The target was a glutathione-dependent peroxiredoxin from Myxococcota.

Target sequence: MIEVGQKIPSVTIKQATAEGGADVNPAELFAGKKVIMFSLPGAFTPTCSQKHLPGYVAELSNLKAKGVDIVACLSVNDAWVMKSWAEQHDALGKIVMLADGNGDFTKALGIEVDLAKAQMGLRARRGVIVFENGVAKSVDMEEPGKFEVSSAEACSRKLG

Starting nanobody (VHH), numbered sequentially along the chain: QVQLQESGGGLVQPGGSLRLSCAASGSISDYDGDGWYRQAPGKQREPVAISILGEFTYYAEPVKGRFTISRDNAQNKVYLQMNSLKPEDTAVYYCWLQGLRSGSESWGQGTQVTVSS

Folding the sequences together gives this model.
Amino acid sequence: MIEVGQKIPSVTIKQATAEGGADVNPAELFAGKKVIMFSLPGAFTPTCSQKHLPGYVAELSNLKAKGVDIVACLSVNDAWVMKSWAEQHDALGKIVMLADGNGDFTKALGIEVDLAKAQMGLRARRGVIVFENGVAKSVDMEEPGKFEVSSAEACSRKLG
Amino acid sequence: QVQLQESGGGLVQPGGSLRLSCAASGSISDYDGDGWYRQAPGKQREPVAISILGEFTYYAEPVKGRFTISRDNAQNKVYLQMNSLKPEDTAVYYCWLQGLRSGSESWGQGTQVTVSS
């Protein structure tokens, strides 16, 4: 798992846009920026849709006022799923929707989890990583069944 | 590896309820999978209820709507609430934990549940 002080891995994935998927390398996108990247097990799943993504949409203005340049959502989903999900939550064009459909970036970060028993395959853990100029400054992953450290509210408090 | 001890099994009449408890010898916070399996006489051990990350839950079809899995990280326990019990629920029930990143598994010794008049 990525640790505080380590550089973001350089992996090309997709960003969900209005046209579908566009190639993106988060290491290049986040260079020189203060970034909050939250991760979750999947678009359209209960906690992700009810709390996690909507919380960041609601807090986006406050986070930007505190100096955050980019808020990004990472999920092991294709860009078409991520686009539709972002549209449903009014997040497209506001939250950078990182569609890691093959799980390559998730695995490079070391935040993968095997959800085969849930018929979901390989997915990302629920959490949040703060990057400054591509260097991890905090790494917070949720305990099973919790939604406490990775919420937009928790992240806003830490930015003080 | 934690050690697991089940309790709460026993003899119950059809339509009754039981609550199985599984106590772990240490912290369960690092175990991403928790669950209950059962083995009826002459049958293979089968999953009954499995919870992944505490939010993605599978129930075997015969128990859907009747059984509920839960966990208490603070007390290091996993539970199975069994309602509307039927004779076909008679089995040895095993508690199970898995660290999905580590691949480690822990199994309880089993507790007998008998549903009979």
């Amino acid at each position: 798992m990525i640790e505080v002080g380590q550089k973001i891995p350089s992996v090309t994935i997709k960003q969900a846009t209005a046209e579908g998927g566009a190639d993106v390398n988060p290491a290049e996108l986040f260079a020189g920026k203060k970034v909050i990247m939250f991760s979750l097990p999947g678009a359209f799943t209960p906690t992700c849709s009810q709390k996690h993504l909507p919380g960041y949409v609601a807090e986006l203005s406050n986070l930007k006022a505190k100096g955050v340049d980019i808020v990004a959502c990472l999920s092991v989903n294709d860009a078409w799923v991520m686009k539709s999900w972002a549209e449903q939550h009014d997040a497209l064009g506001k939250i950078v929707m990182l569609a890691d459909g093959n799980g390559d970036f998730t695995k490079a970060l070391g935040i993968e989890v095997d959800l085969a028993k849930a018929q979901m395959g390989l997915r990302a853990r629920r959490g949040v990583i703060v990057f400054e100029n591509g260097v991890a400054k905090s790494v917070d992953m949720e305990e099973p069944g919790k939604f406490e450290v990775s919420s937009a509210e928790a992240c806003s408090r830490k930015l003080g | 590896q934690v050690q697991l001890q089940e309790s709460g099994g026993g003899l119950v009449q059809p339509g009754g309820s039981l609550r199985l408890s599984c106590a772990a010898s240490g912290s369960i916070s690092d175990y991403d999978g928790d669950g209950w399996y059962r083995q009826a006489p002459g049958k293979q051990r089968e999953p009954v209820a499995i919870s992944i990350l505490g939010e993605f839950t599978y129930y075997a079809e015969p128990v859907k709507g009747r059984f509920t899995i839960s966990r208490d990280n603070a007390q290091n326990k996993v539970y199975l609430q069994m309602n509307s019990l039927k004779p076909e629920d008679t089995a040895v029930y095993y508690c199970w934990l898995q660290g999905l990143r580590s691949g480690s598994e822990s199994w309880g010794q089993g507790t007998q549940v008998t549903v009979s008049s």

All structures and binding effects here were computed, not measured, and may be mistaken.

In simulations of the complex, the Gly54→His candidate was predicted to bind less favorably than its parent, the starting nanobody. Gly54, in the binder's CDR2 loop, had lain just within reach of target Pro144 and Gly145. The histidine variant could not be placed reliably, so its contacts were unknown. Glycine has no side chain and allows unusual backbone angles, and the loop may have needed either property.

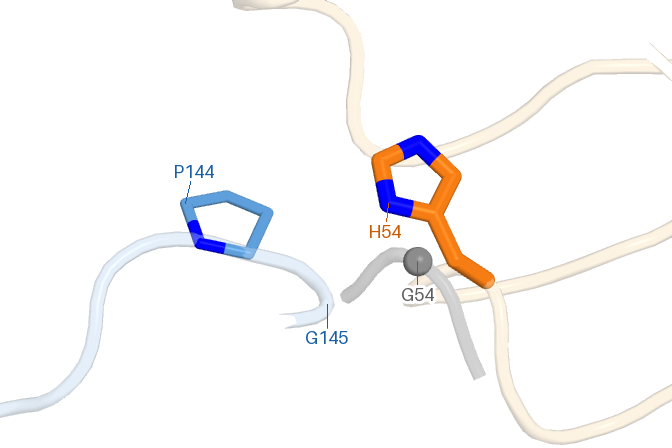
Gly54→His near target Pro144 and Gly145, with the old residue in gray, the new one in orange and the target's residues in blue. Each close-up shows one of several predicted models, with close polar atoms joined by dashes; a bond that most other predictions lack is treated as absent in the text.

There was reason to expect that Asp32→Thr, in CDR1, made binding neither stronger nor weaker. The aspartate had formed a salt bridge with target Arg125, whereas threonine rested against target Val113. Elsewhere, binder Ser102 gained a hydrogen bond to target Asp114, and binder Arg71 lost contact with target Pro144. These gains and losses may have canceled out, and the parent was kept.

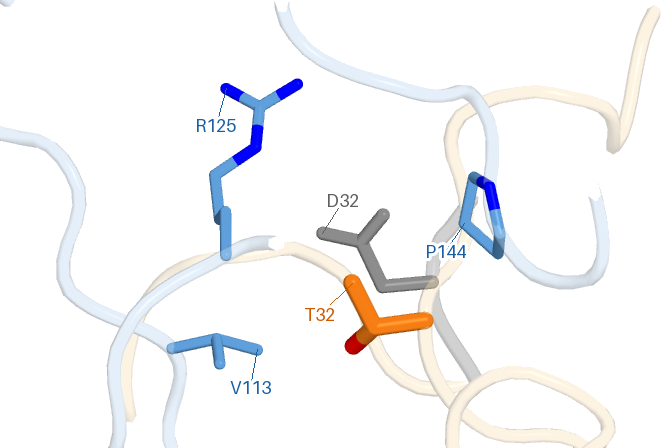
Asp32→Thr, shown with target Val113, Arg125 and Pro144.

For the Leu53→Glu candidate, predicted binding deteriorated. This CDR2 leucine had lain against target Val113 and Leu115 while its backbone formed a hydrogen bond with that of target Gly145. No dependable arrangement emerged for the variant. A carboxylate is costly to remove from water, and these nonpolar neighbors probably offered little in return.

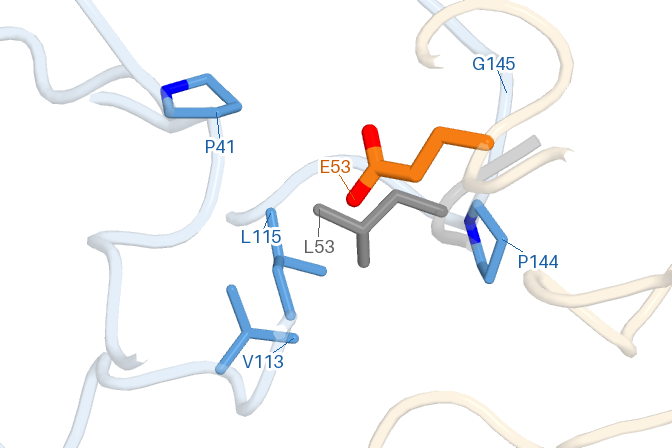
Leu53→Glu among target Pro41, Val113, Leu115, Pro144 and Gly145.

The next change evaluated was Trp96→Thr, in CDR3, and the result was modelled to bind about as tightly as the parent. Tryptophan had leaned on target Lys117. Threonine made no lasting contact with the target, but binder Gln98 gained a hydrogen bond to the same lysine, which may have compensated for the missing ring. The change was not carried forward.

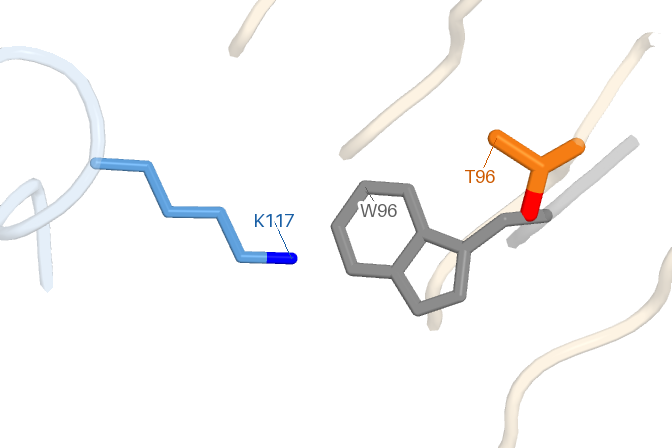
Trp96→Thr beside target Lys117.

The Gln98→Leu change, also in CDR3, was predicted to be neutral for binding. Glutamine had only grazed target Lys117, and leucine settled against it more fully. Lysine's hydrocarbon stem can accommodate a nonpolar neighbor, but the closer contact brought no evident benefit, so Gln98 stayed.

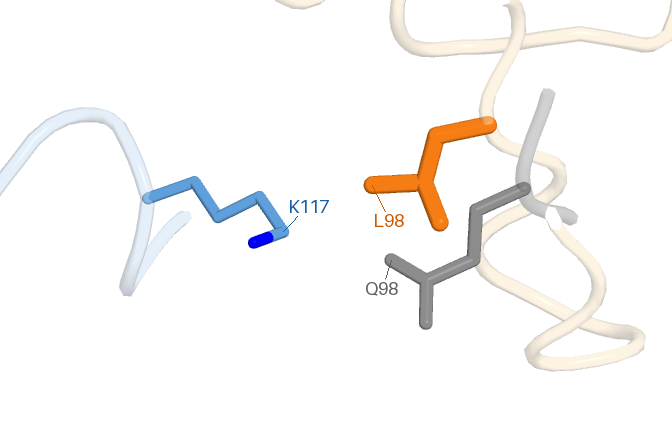
Gln98→Leu beside target Lys117.

In simulations, the Leu53→Tyr candidate was predicted to bind about as favorably as the parent. Tyrosine preserved the contacts with target Val113 and Leu115 and the backbone bond to Gly145. It also reached target Pro41, Arg125 and Pro144 and formed a hydrogen bond to the backbone of Arg126, while binder Arg71 lost its contact with target Pro144. The site evidently had room for a ring, but a wider footprint gave no net gain, and leucine was retained.

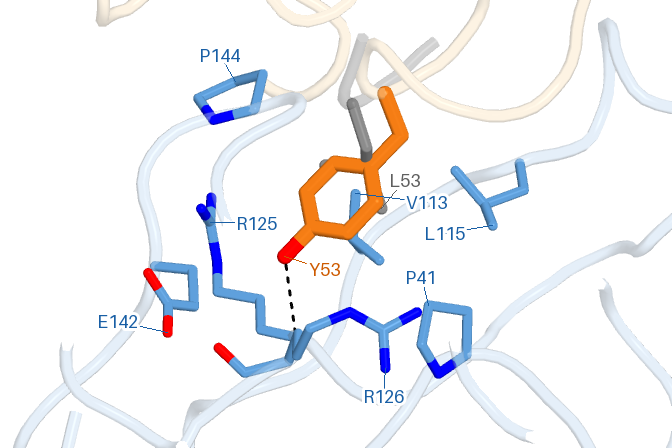
Leu53→Tyr with surrounding target residues, including Pro41, Val113, Leu115, Arg125, Arg126 and Pro144.

There was reason to expect that Phe56→Tyr, in CDR2, made binding weaker. Phenylalanine had occupied a largely nonpolar patch formed by target Pro41, Thr45, Leu115 and Met120. The variant's position on the target was uncertain. Since tyrosine adds only a hydroxyl, the patch may have lacked either space or a hydrogen-bonding partner for that group.

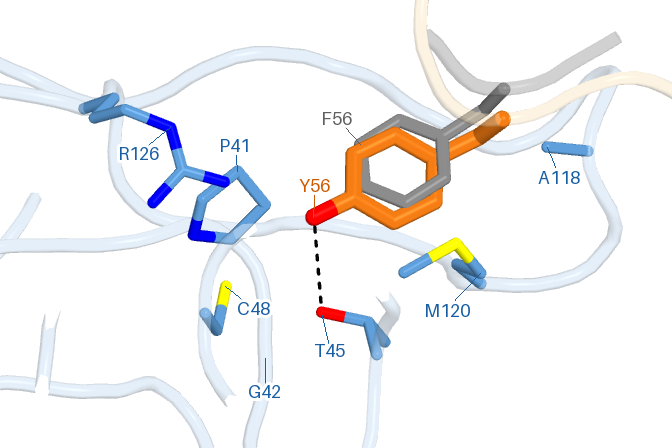
Phe56→Tyr with nearby target residues, including Pro41, Thr45, Cys48, Met120 and Arg126.

For the Ile52→Arg candidate, computed binding worsened. The CDR2 isoleucine had sat against target Leu115 and Lys117, and the arginine variant yielded no trustworthy model of the complex. A long, positively charged side chain was plausibly a poor match for both a nonpolar leucine and a lysine of the same charge.

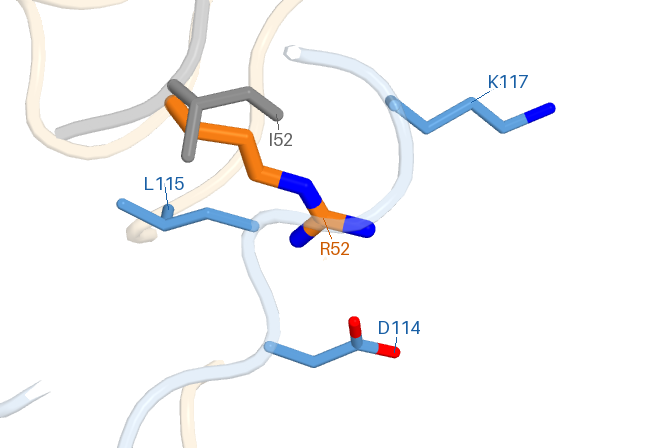
Ile52→Arg near target Asp114, Leu115 and Lys117.

Asp32→Glu was evaluated next, and the resulting nanobody was predicted to be a tighter binder than the parent. The aspartate's salt bridge to target Arg125 disappeared, and glutamate, with the same charge and one more methylene, only brushed target Val113 and Pro144. These contacts did not explain the gain, although together with the threonine result they suggested that the salt bridge was dispensable. This candidate became the parent.

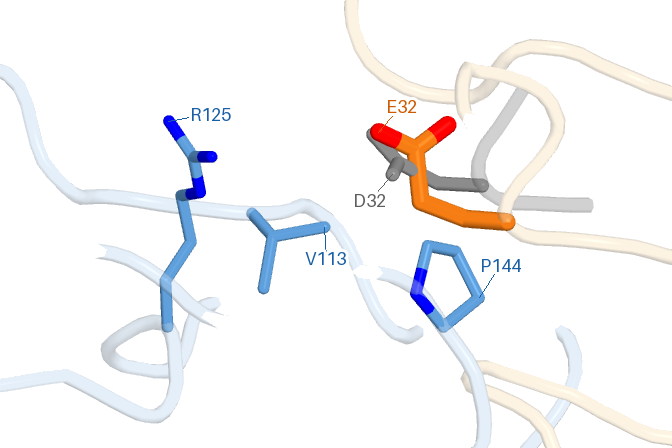
Asp32→Glu, shown with target Val113, Arg125 and Pro144.

The Leu53→Val change was predicted to hurt binding severely. In the new parent, Leu53 touched target Leu115 and retained its backbone bond to target Gly145. The valine variant could not be positioned with confidence. Valine is shorter and branches next to the backbone, so it may have fallen short of the surface or strained the loop. Alongside the glutamate and tyrosine results, this suggested a need for both reach and a largely nonpolar side chain.

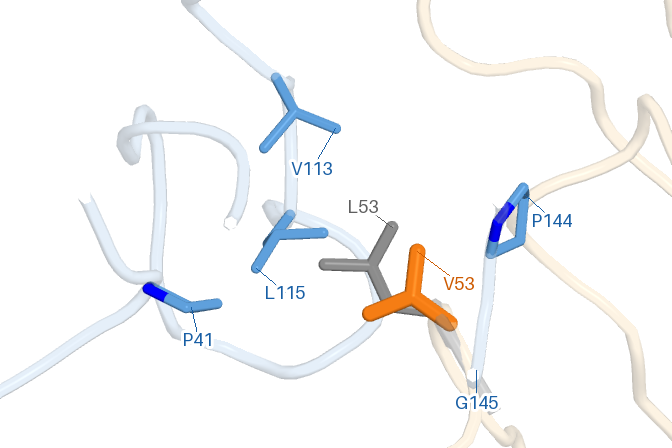
Leu53→Val among target Pro41, Val113, Leu115, Pro144 and Gly145.

In simulations of the complex, the Ile52→Leu candidate was predicted to bind more favorably than the parent. Isoleucine had contacted target Lys117 and Ala118 in that parent, and leucine kept both while adding Leu115. In CDR3, binder Leu100 gained a backbone-to-backbone hydrogen bond with target Asp114, and binder Arg101 came against target Val113. Moving the branch point outward, without the charge that arginine had brought, may have let both loops seat better. Leu52 was carried forward with Glu32.

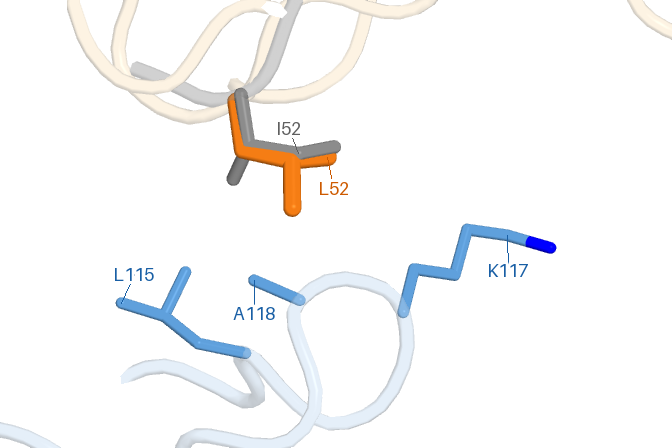
Ile52→Leu beside target Leu115, Lys117 and Ala118.

There was reason to expect that Ser29→Ile, in CDR1, made binding stronger. Serine had both touched target Glu143 and formed a hydrogen bond with it, and isoleucine kept the contact without the bond. An exposed hydrogen bond competes with water and can be worth little, so covering the glutamate's hydrocarbon portion may have been the better trade. Ile29 joined Glu32 and Leu52 in the parent.

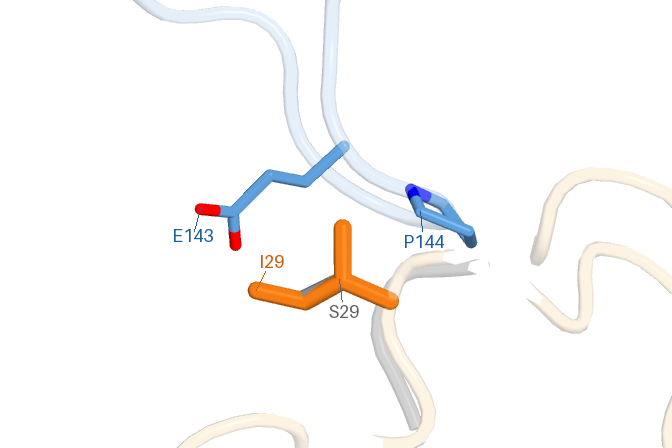
Ser29→Ile near target Glu143 and Pro144.

For the Leu100→Phe candidate, predicted binding deteriorated sharply. Phenylalanine lay against target Val113 and Asp114, but the backbone hydrogen bond that leucine had made with Asp114 was gone. Binder Arg101 also lost its close fit against target Val113 and Arg125, as did binder Glu32 against target Pro144. The bulkier ring probably shifted CDR3 and disturbed its neighbors, and the change was dropped.

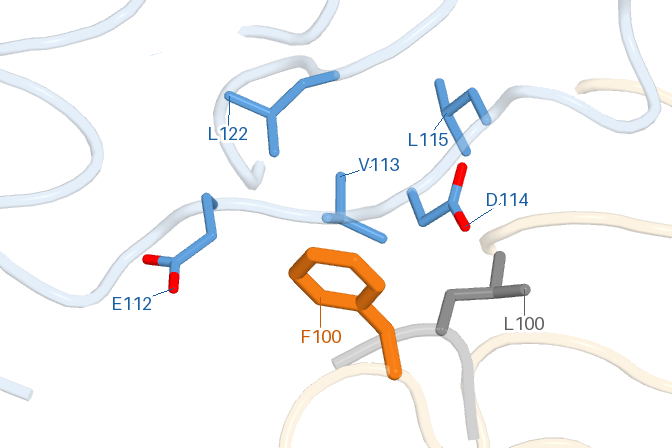
Leu100→Phe with target Glu112, Val113, Asp114, Leu115 and Leu122.

The change evaluated next was Tyr31→Arg, in CDR1, and the result was modelled as a much looser binder than the parent. Both side chains made only marginal contact with target Pro144, so the differences lay elsewhere. Binder Glu32 moved from target Pro144 to Val113, binder Tyr37 gained a hydrogen bond to target Lys117, and binder Gln98 gained one to the backbone of target Asp114. Meanwhile, binder Leu100 lost its backbone bond to that aspartate, and binder Arg101 parted from target Val113. Tyrosine may have supported the shape of the binding loops, and it was kept.

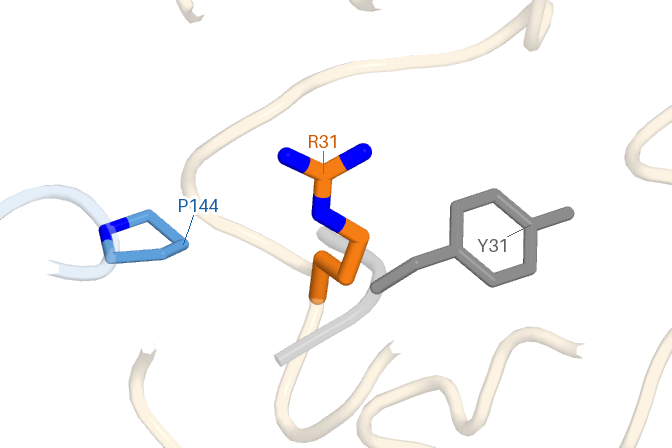
Tyr31→Arg near target Pro144.

The Gly54→Phe change was predicted to hurt binding greatly. Glycine had skimmed target Pro144 and Gly145, and the variant gave no reliable binding geometry. With histidine and phenylalanine both unfavorable, bulk or lost backbone freedom seemed a likelier cause than polarity. Small replacements were not examined.

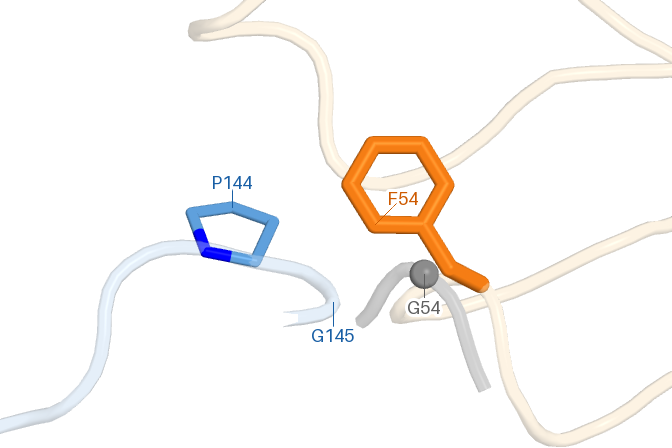
Gly54→Phe near target Pro144 and Gly145.

In simulations, the Phe56→Val candidate was predicted to bind far less favorably than the parent. The phenyl ring had spanned target Pro41, Thr45, Leu115 and Met120, whereas the placement of the valine variant remained unresolved. Although nonpolar, valine was probably too small to cover that patch.

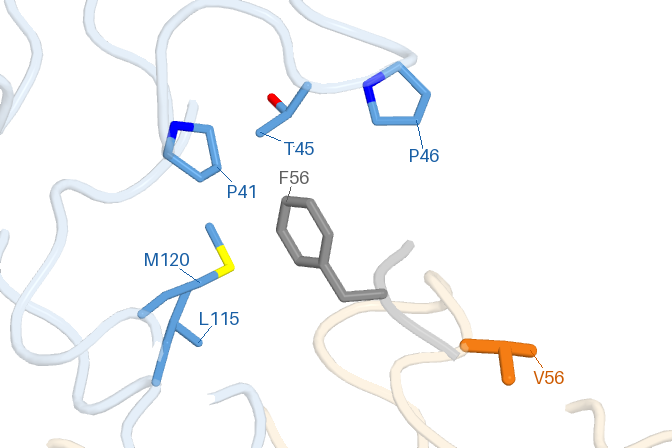
Phe56→Val, laid onto the parent's pose, with target Pro41, Thr45, Pro46, Leu115 and Met120.

There was reason to expect that Phe56→Trp made binding much weaker. Tryptophan met the same target residues as phenylalanine, namely Pro41, Thr45, Leu115 and Met120, so the contacts alone did not account for the loss. Smaller, larger and more polar replacements had all fared worse, which suggested a patch closely matched to a plain phenyl ring. Phe56 was retained.

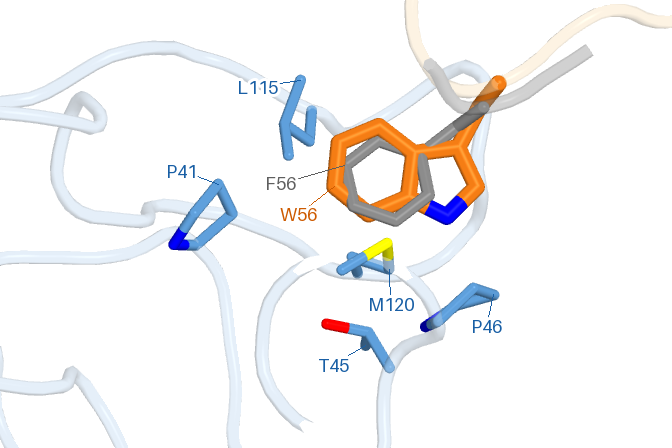
Phe56→Trp with target Pro41, Thr45, Pro46, Leu115 and Met120.

The best design overall carried Ser29→Ile + Asp32→Glu + Ile52→Leu. Its predicted binding was far better than that of the starting nanobody, and its interface was modelled with moderate confidence.

Final sequence: QVQLQESGGGLVQPGGSLRLSCAASGSIIDYEGDGWYRQAPGKQREPVAISLLGEFTYYAEPVKGRFTISRDNAQNKVYLQMNSLKPEDTAVYYCWLQGLRSGSESWGQGTQVTVSS

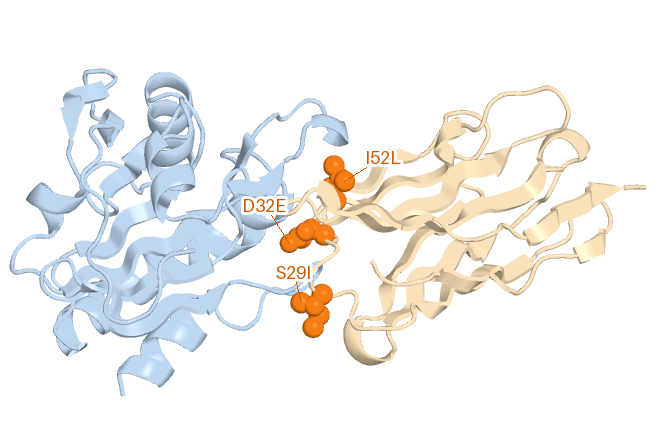
The whole final complex, with the target in pale blue, the binder in pale orange and the changed side chains Ile29, Glu32 and Leu52 as orange spheres.

The predictions favored a binder built around a closely fitted, mostly nonpolar CDR2. Leucine was preferred at position 52, against target Leu115, Lys117 and Ala118, and phenylalanine at 56, against target Pro41, Thr45, Leu115 and Met120. Position 53 accepted leucine or tyrosine, each reaching target Val113 and Leu115 while keeping the backbone bond to Gly145, and position 54 did best as glycine. Binder Glu55 formed a salt bridge with target Arg126, and framework Arg71 and Asn73 met the target's Glu143–Pro144 loop, but none of the three was varied.

Around that core, the predictions favored isoleucine at binder position 29 beside target Glu143, tyrosine at 31, glutamate at 32, and leucine at 100 with its backbone paired to target Asp114. Positions 96 and 98, near target Lys117, each tolerated the one replacement tried. The changes to avoid were added charge at 52 or 53, a short branched side chain at 53 or 56, a ring at 54 or 100, a larger or more polar ring at 56, and arginine at 31. Overall, predicted binding appeared to depend more on side-chain shape and intact backbone hydrogen bonds than on touching more of the target.